The target is the Asr9503 protein from Nostocales.

Target sequence: MTESTFKDTLAHTQFGANADKFGGWDTAMEAAEAVETGDIQSLRDIASNHPEATPLIERIVTVSSEHR

Starting binder sequence: SSANLSEKARRLVNRFLSKLEERGIEKIRGNRELKEELLREFHPLAIVAILKYLAHEARKRGKVEDERRYKALKEDIIDVADEVEEERARRRQ

A model of the two together, with the target as the first chain:
């Protein structure tokens, strides 16, 4: 919603912590591909399989829609 | 390593790497307009994720200078993306 939310979301995709929430780099990069193509359903599927990533994925969906 | 990525993720990373090779990472770092070009061609969240991944892979391979360059570009992109978003917000009202 705010500027801090956008910048904070960008910063929180950083190495290690974000990959761990996605269960590894393969899934983290799948989320990046889904963001790049606007594939919201793939992001929801990832959140379903990785509950720890759900808050981050919700931020990603919000930021990606506002940025577009 | 990189062989573990899905086919779609690999294609995204390779497309981004091709852009970096075409322009030169040090030129991009020194030129805001080239960073804005990247932000027009790739979503900022995707760029950040790709650069985190590339830094991770560079570290695994002992490419310390490459790791540093990817991390530095990531920080540049975050700053430019935030500035561009602030400018867009101002223009809207």
């Amino acid at each position: 919603m705010t500027e801090s939310t956008f910048k904070d979301t960008l910063a929180h995709t950083q190495f290690g912590a974000n990959a761990d929430k996605f269960g590894g780099w393969d899934t983290a990069m799948e989320a990046a591909e889904a963001v790049e193509t606007g594939d919201i359903q793939s992001l929801r599927d990832i959140a379903s399989n990785h509950p720890e990533a759900t808050p981050l994925i919700e931020r990603i969906v919000t930021v990606s829609s506002e940025h577009r | 390593s990189s062989a573990n990525l899905s086919e779609k993720a690999r294609r995204l990373v390779n497309r981004f790497l091709s852009k970096l090779e075409e322009r030169g990472i040090e030129k991009i770092r020194g030129n805001r307009e080239l960073k804005e070009e990247l932000l027009r061609e790739f979503h900022p969240l995707a760029i950040v994720a790709i650069l985190k991944y590339l830094a991770h892979e560079a570290r695994k391979r002992g490419k310390v200078e490459d790791e540093r360059r990817y991390k530095a570009l990531k920080e540049d992109i975050i700053d430019v993306a935030d500035e561009v978003e602030e400018e867009r917000a101002r223009r809207r009202q």

All structures and outcomes here come from computer prediction rather than measurement, so real binding may differ.

Q: True or false: changing the binder's Pro44 to Leu would cost it some binding.

A: True, predicted binding falls sharply. Pro44, early in helix 4, rests against the target's Phe6 and His67, while the Leu version finds no reliable placement. Proline's rigid ring may both shape the helix start and fit that aromatic patch.

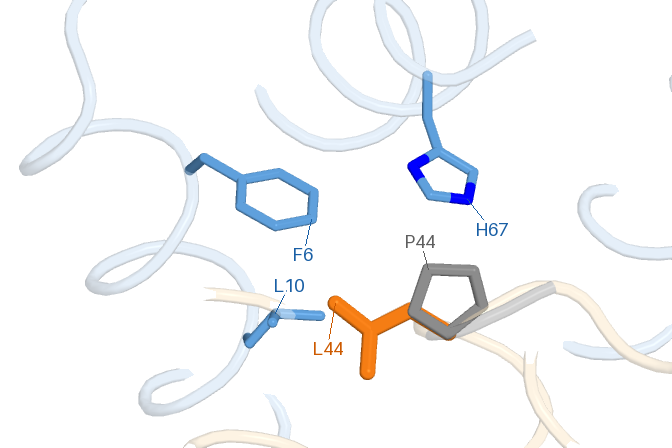
Pro44 to Leu, overlaid on the earlier pose near Phe6, Leu10 and His67, with the old side chain gray, the new one orange and target residues blue. Throughout, dashed lines are the polar contacts of just the one model drawn; the text goes by what most predictions agree on, which may be fewer bonds.

Q: Could you tell me whether Glu86 to Asp, in the binder's helix 5, is likely to hurt the interaction?

A: No, it probably stays the same. Both acids touch the target's Glu3, so shortening the side chain leaves the like charges together.

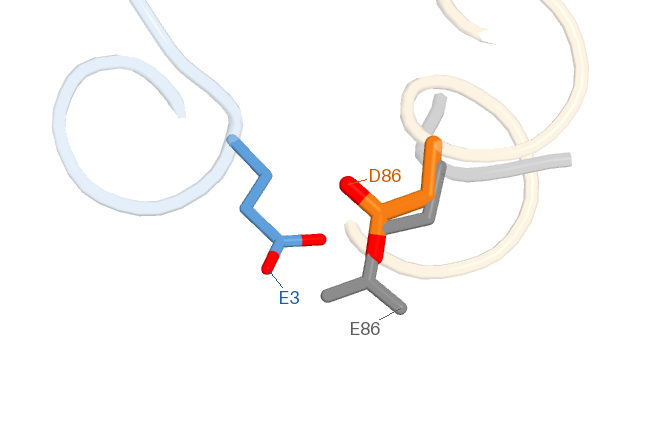
Glu86 to Asp beside the target's Glu3.

Q: True or false: Ala9 to Met, in helix 1, makes this a weaker binder.

A: False, predicted binding barely shifts. Ala9 touches the target's Met29, and the longer Met also reaches Glu33. The binder sits differently, however, and the added contact brings no evident gain.

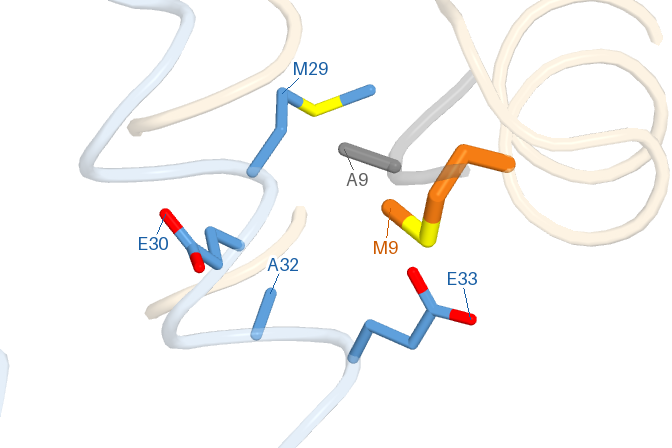
Ala9 to Met near the target's Met29, Glu30 and Glu33.

Q: Does a binder with Val13 to Met and Ile50 to Leu bind more tightly than the best design so far?

A: No, it is expected to bind much less tightly. Ile50 in helix 4 leans on the target's Met29, which Val13 in helix 1 only grazes. The variant has no dependable pose. Packing around Met29 may be disturbed, but either replacement could be responsible.

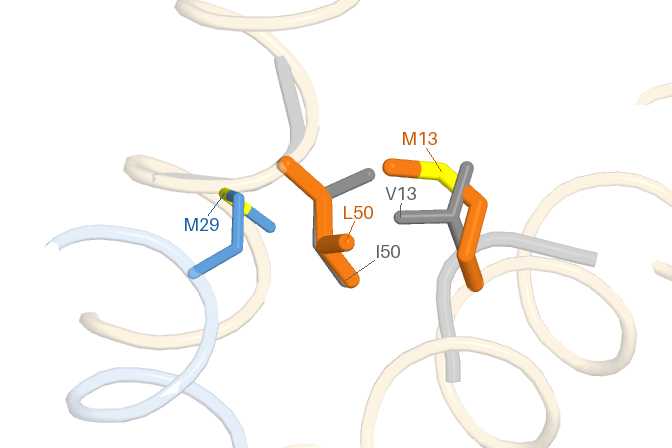
Val13 to Met and Ile50 to Leu, overlaid on the earlier pose by the target's Met29.

Q: Imagine changing only the binder's Glu86 to Ser. How would affinity compare?

A: Predicted affinity is roughly unchanged. Small, neutral Ser ends the contact with the target's Glu3 and the like-charge pairing, which suggests that neither counts for much.

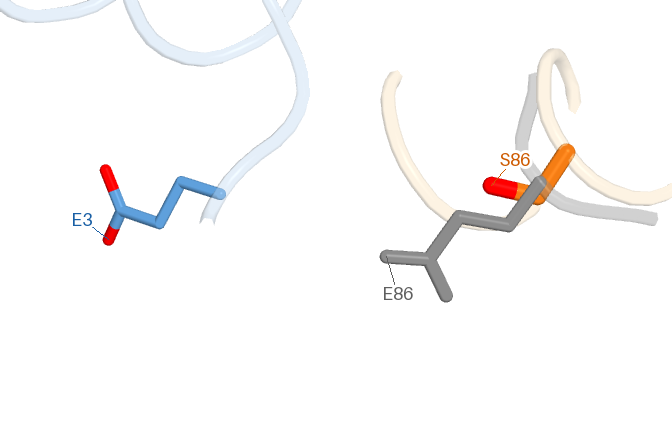
Glu86 to Ser near the target's Glu3.

Q: True or false: Ser6 to Phe with His43 to Lys would cost the binder some binding.

A: True, the predicted loss is large, and the model cannot place the binder with confidence. Both are loop residues: Ser6 hydrogen bonds to the target's Glu30, while His43 touches Val35, Ser64 and His67 and makes a backbone hydrogen bond with Glu36. Phe lacks serine's hydroxyl and Lys lacks histidine's ring, but this design cannot separate their effects.

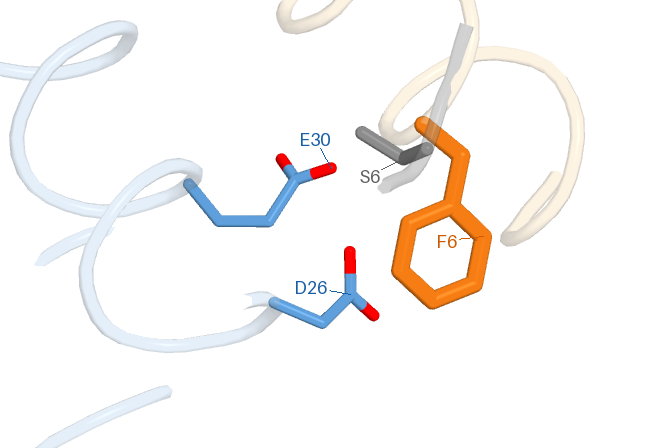
Ser6 to Phe, overlaid on the earlier pose near the target's Asp26 and Glu30.

Q: Is replacing the binder's Tyr53 with Leu and Arg88 with Asn likely to hurt?

A: Yes, it likely hurts badly. Tyr53 in helix 4 lies against the target's Trp25 and Met29, and Arg88 in helix 5 hydrogen bonds to the backbone of His67. No convincing complex remains. Losing the aromatic face, arginine's reach, or both could explain it.

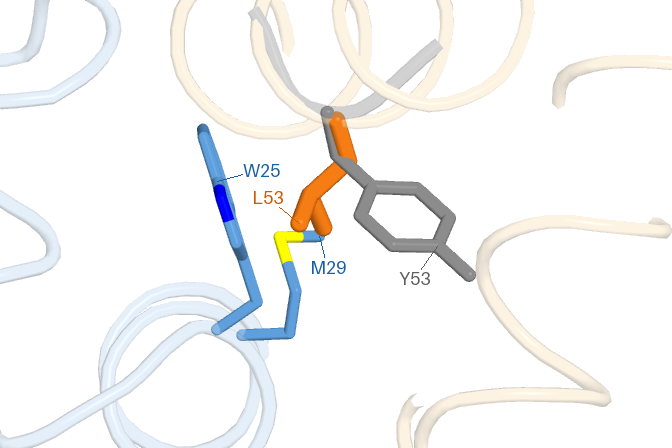
Tyr53 to Leu, overlaid on the earlier pose by the target's Trp25 and Met29.

Q: True or false: Ile50 to Val weakens the binder.

A: False, computed binding hardly moves. Val is one carbon smaller, keeps the branching next to the backbone, and still touches the target's Met29.

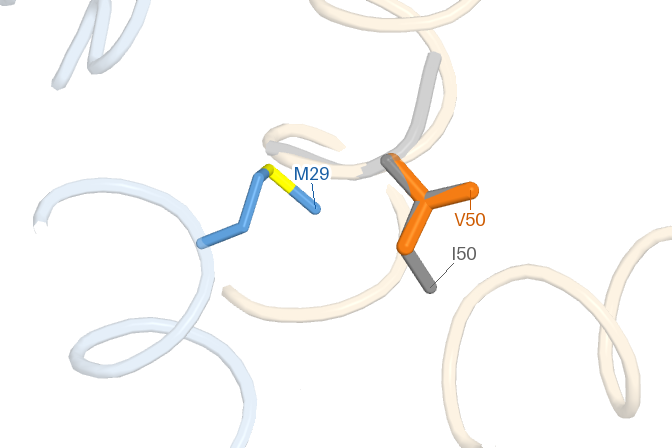
Ile50 to Val against the target's Met29.

Q: Does the binder hold on more tightly with Lys52 to Ala, in helix 4?

A: Yes, it is predicted to, and this becomes the best design so far. Lys52 touches the target's Gln14, Phe15 and Trp25 and hydrogen bonds to the Gln14 backbone. Ala keeps only the Trp25 contact. Perhaps fitting a long, charged chain beside those aromatic rings costs more than its contacts return.

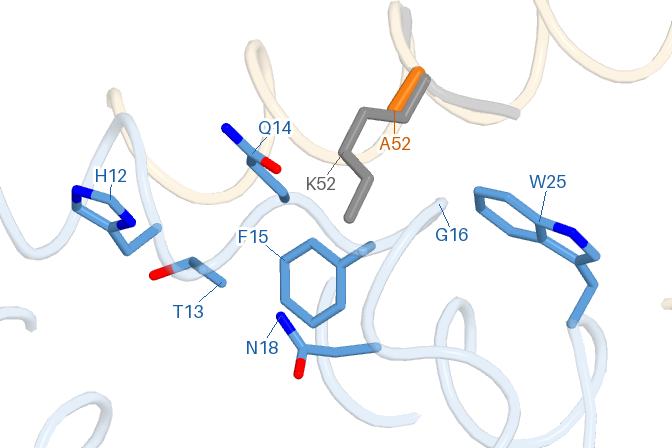
Lys52 to Ala near the target's Gln14, Phe15 and Trp25.

Q: Imagine adding Leu45 to Ile and Ala81 to Met to that binder. How would affinity compare?

A: It is expected to be comparable, so neither is kept. Leu45 in helix 4 nestles among the target's Leu10, Thr13, Val35, Ile60, Val63 and Ser64, whereas Ile meets Phe15, Val35 and Val63. Met81 in helix 5 keeps alanine's contact with Phe6 and adds Leu10, while the binder's Asp79 loses its salt bridge to the target's Lys7. These shifts may offset each other.

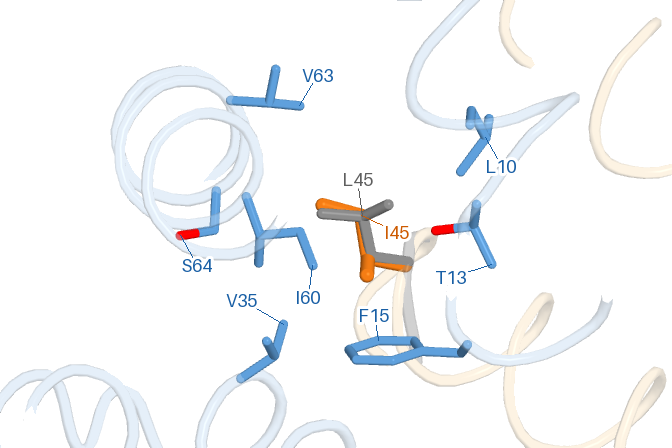
Leu45 to Ile among the target's Leu10, Phe15, Val35, Ile60 and Val63.

Q: True or false: His43 to Ala would cost the binder some binding.

A: True, predicted binding drops steeply, with no trustworthy pose. His43 now touches the target's Val35, Ser64 and Arg68. Ala could in principle keep the backbone hydrogen bond with Glu36, so the side chain itself seems to matter.

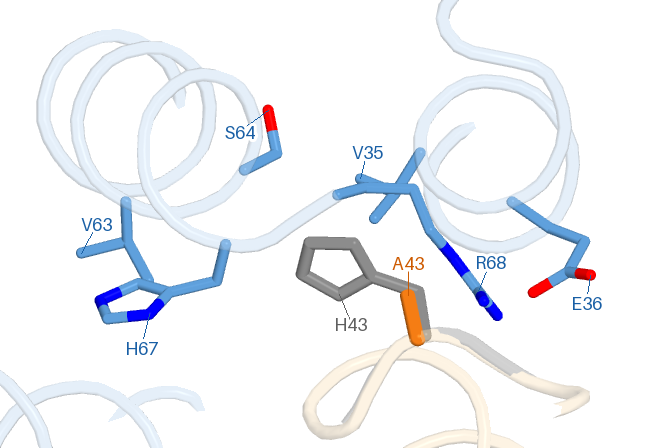
His43 to Ala, overlaid on the earlier pose near the target's Val35, Glu36, Ser64 and Arg68.

Q: Would Ala49 to Gln with Ile78 to Thr be likely to hurt the binder?

A: Yes, predicted binding is weaker. Position 49 in helix 4 trades the target's Phe15 for Ala32. In helix 5, Ile78 touches the target's Lys7, Leu10 and Ala11, but Thr retains only Leu10. Both replacements put polar groups on largely nonpolar contacts, and either might be the cause.

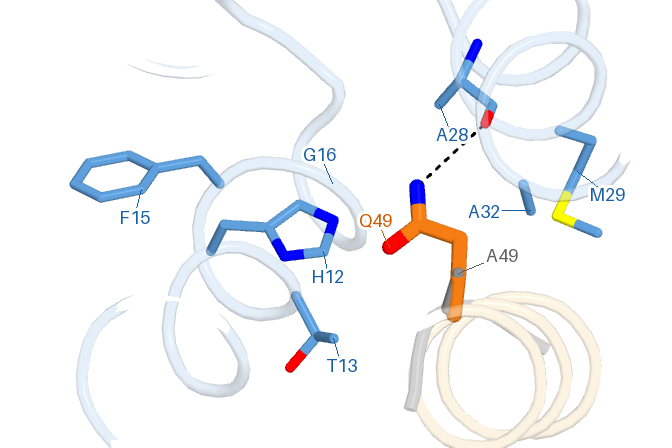
Ala49 to Gln near the target's Phe15, Met29 and Ala32.

Q: True or false: His43 to Leu makes a weaker binder.

A: True, it is predicted to be far weaker. The fit against the target's Val35, Ser64 and Arg68 gives way to an uncertain pose. Nonpolar bulk apparently cannot stand in for histidine's flat, polar ring.

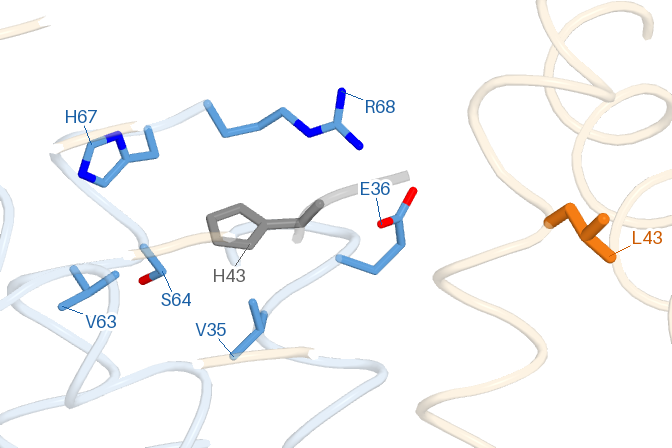
His43 to Leu, overlaid on the earlier pose near the target's Val35, Glu36, Ser64 and Arg68.

Q: Does the binder with Leu45 to Arg bind more tightly than the best design so far?

A: No, much less tightly in the prediction, and it has no settled position. Leu45 fills the greasy pocket lined by the target's Leu10, Val35, Ile60 and Val63, probably a poor home for a long, charged side chain.

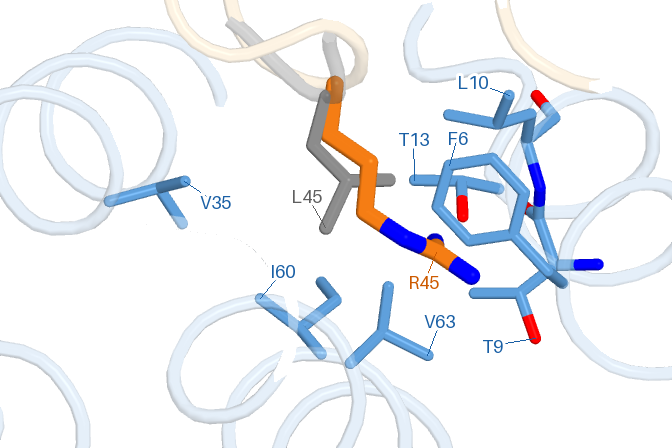
Leu45 to Arg, overlaid on the earlier pose among the target's Leu10, Val35, Ile60 and Val63.

Q: Imagine changing the binder's Leu39 to Asp, in helix 3. How would affinity compare?

A: Predicted affinity is lower. Neither residue consistently touches the target, so the contacts don't explain this. Asp may unsettle the binder's own fold.

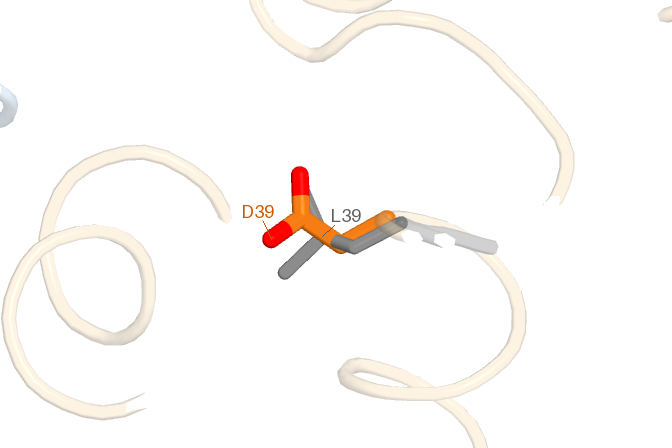
Leu39 to Asp, with no target residue close enough to draw.

Q: True or false: Ala9 to Pro would cost the binder some binding.

A: False, it gains predicted binding and becomes the best design so far. Pro keeps the contact with the target's Met29 and adds Glu30, while the binder's Ser6 gains hydrogen bonds to Asp26 and Glu30. Since Met here made no difference, the benefit may come from proline steadying the start of helix 1 and the preceding loop.

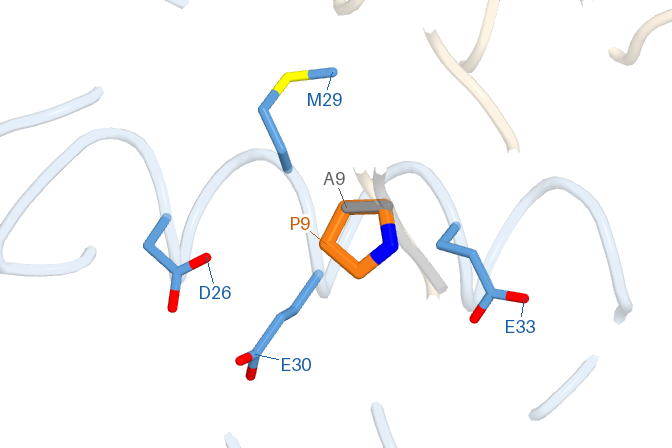
Ala9 to Pro near the target's Asp26, Met29 and Glu30.

Q: Are Val48 to Glu and Asp82 to Ile together likely to hurt that binder?

A: No, they should actually help, and both carry forward. In helix 4, Val48 touches the target's Leu10, whereas Glu reaches Gln14 and hydrogen bonds to the Phe15 backbone. In helix 5, Ile82 keeps the contact Asp makes with the target's Lys7 and picks up Leu10. The binder's Asp79 loses its salt bridge to Lys7. A new polar anchor and fresh nonpolar cover for Leu10 may outweigh that, though neither replacement is tested alone.

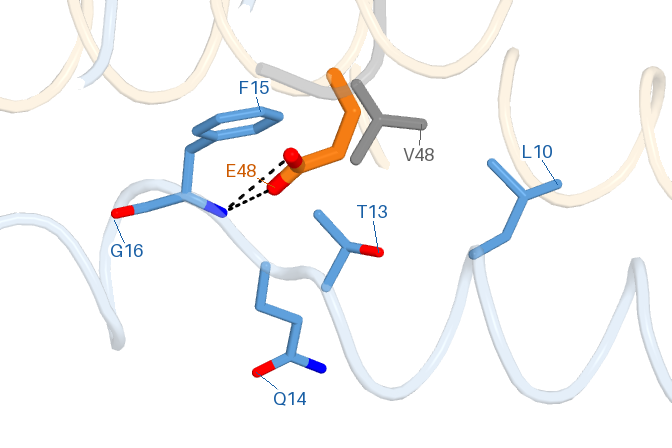
Val48 to Glu near the target's Leu10, Gln14 and Phe15.

Q: True or false: Asn4 to Glu with Ala89 to Glu weakens the binder.

A: False, modelled binding stays about level. Loop position 4 merely brushes the target's Asp26 either way. In helix 5, Glu89 swaps alanine's contact with the target's Glu3 for a salt bridge to Lys7, without a clear gain.

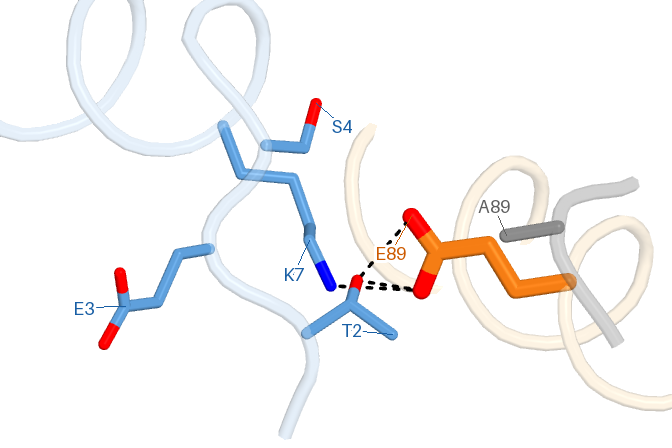
Ala89 to Glu near the target's Glu3 and Lys7.

Q: Does Ala89 to Glu alone make the binder hold more tightly than the best design so far?

A: No, it is predicted to bind about as tightly. Glu89 again pairs with the target's Lys7, but also sits by the like-charged Glu3, which the binder's Glu86 now leaves. Charge pairing at this edge seems to be worth little.

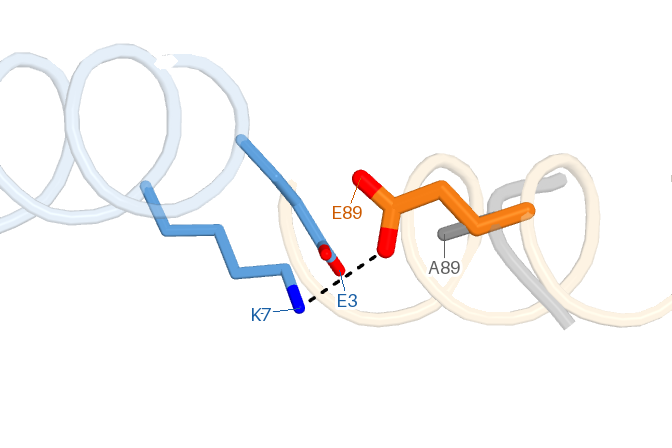
Ala89 to Glu beside the target's Glu3 and Lys7.

The best design overall carries Lys52 to Ala, Ala9 to Pro, Val48 to Glu and Asp82 to Ile. It is predicted to bind far better than the start, with a confidently modelled interface.

Final binder sequence: SSANLSEKPRRLVNRFLSKLEERGIEKIRGNRELKEELLREFHPLAIEAILAYLAHEARKRGKVEDERRYKALKEDIIDVAIEVEEERARRRQ

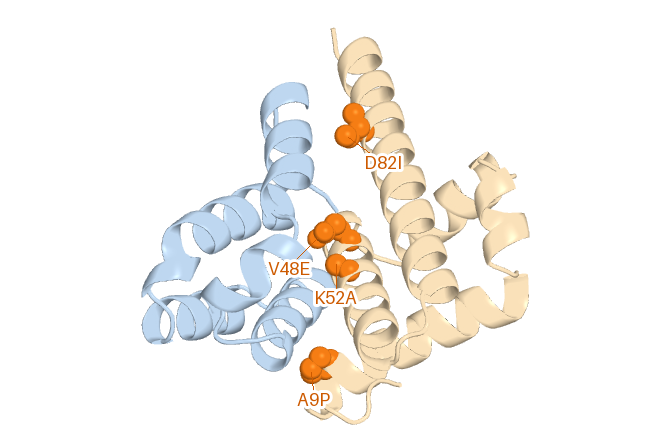
The final complex, with the target pale blue, the binder pale orange and the changed side chains as orange spheres.

The predictions favor a binder built around His43, Pro44 and a nonpolar residue such as Leu at 45, set against the target's Val35, Phe6 and Leu10. Further along helix 4, they favor a small Ala52 beside the target's Trp25. Ile or Val at 50 suits the target's Met29, and Tyr53, only changed in a pair, is best kept against both. Pro9 appears to help the binder's Ser6 reach the target's Asp26 and Glu30. Glu48 and Ile82 are favored together, one bonding to the target's backbone and the other covering Leu10.

The predictions argue against replacing His43 or Pro44, putting Arg in the pocket at 45 or Asp at 39, and making 49 and 78 polar together. Adjusting charges at binder positions 86 and 89 is expected to achieve little.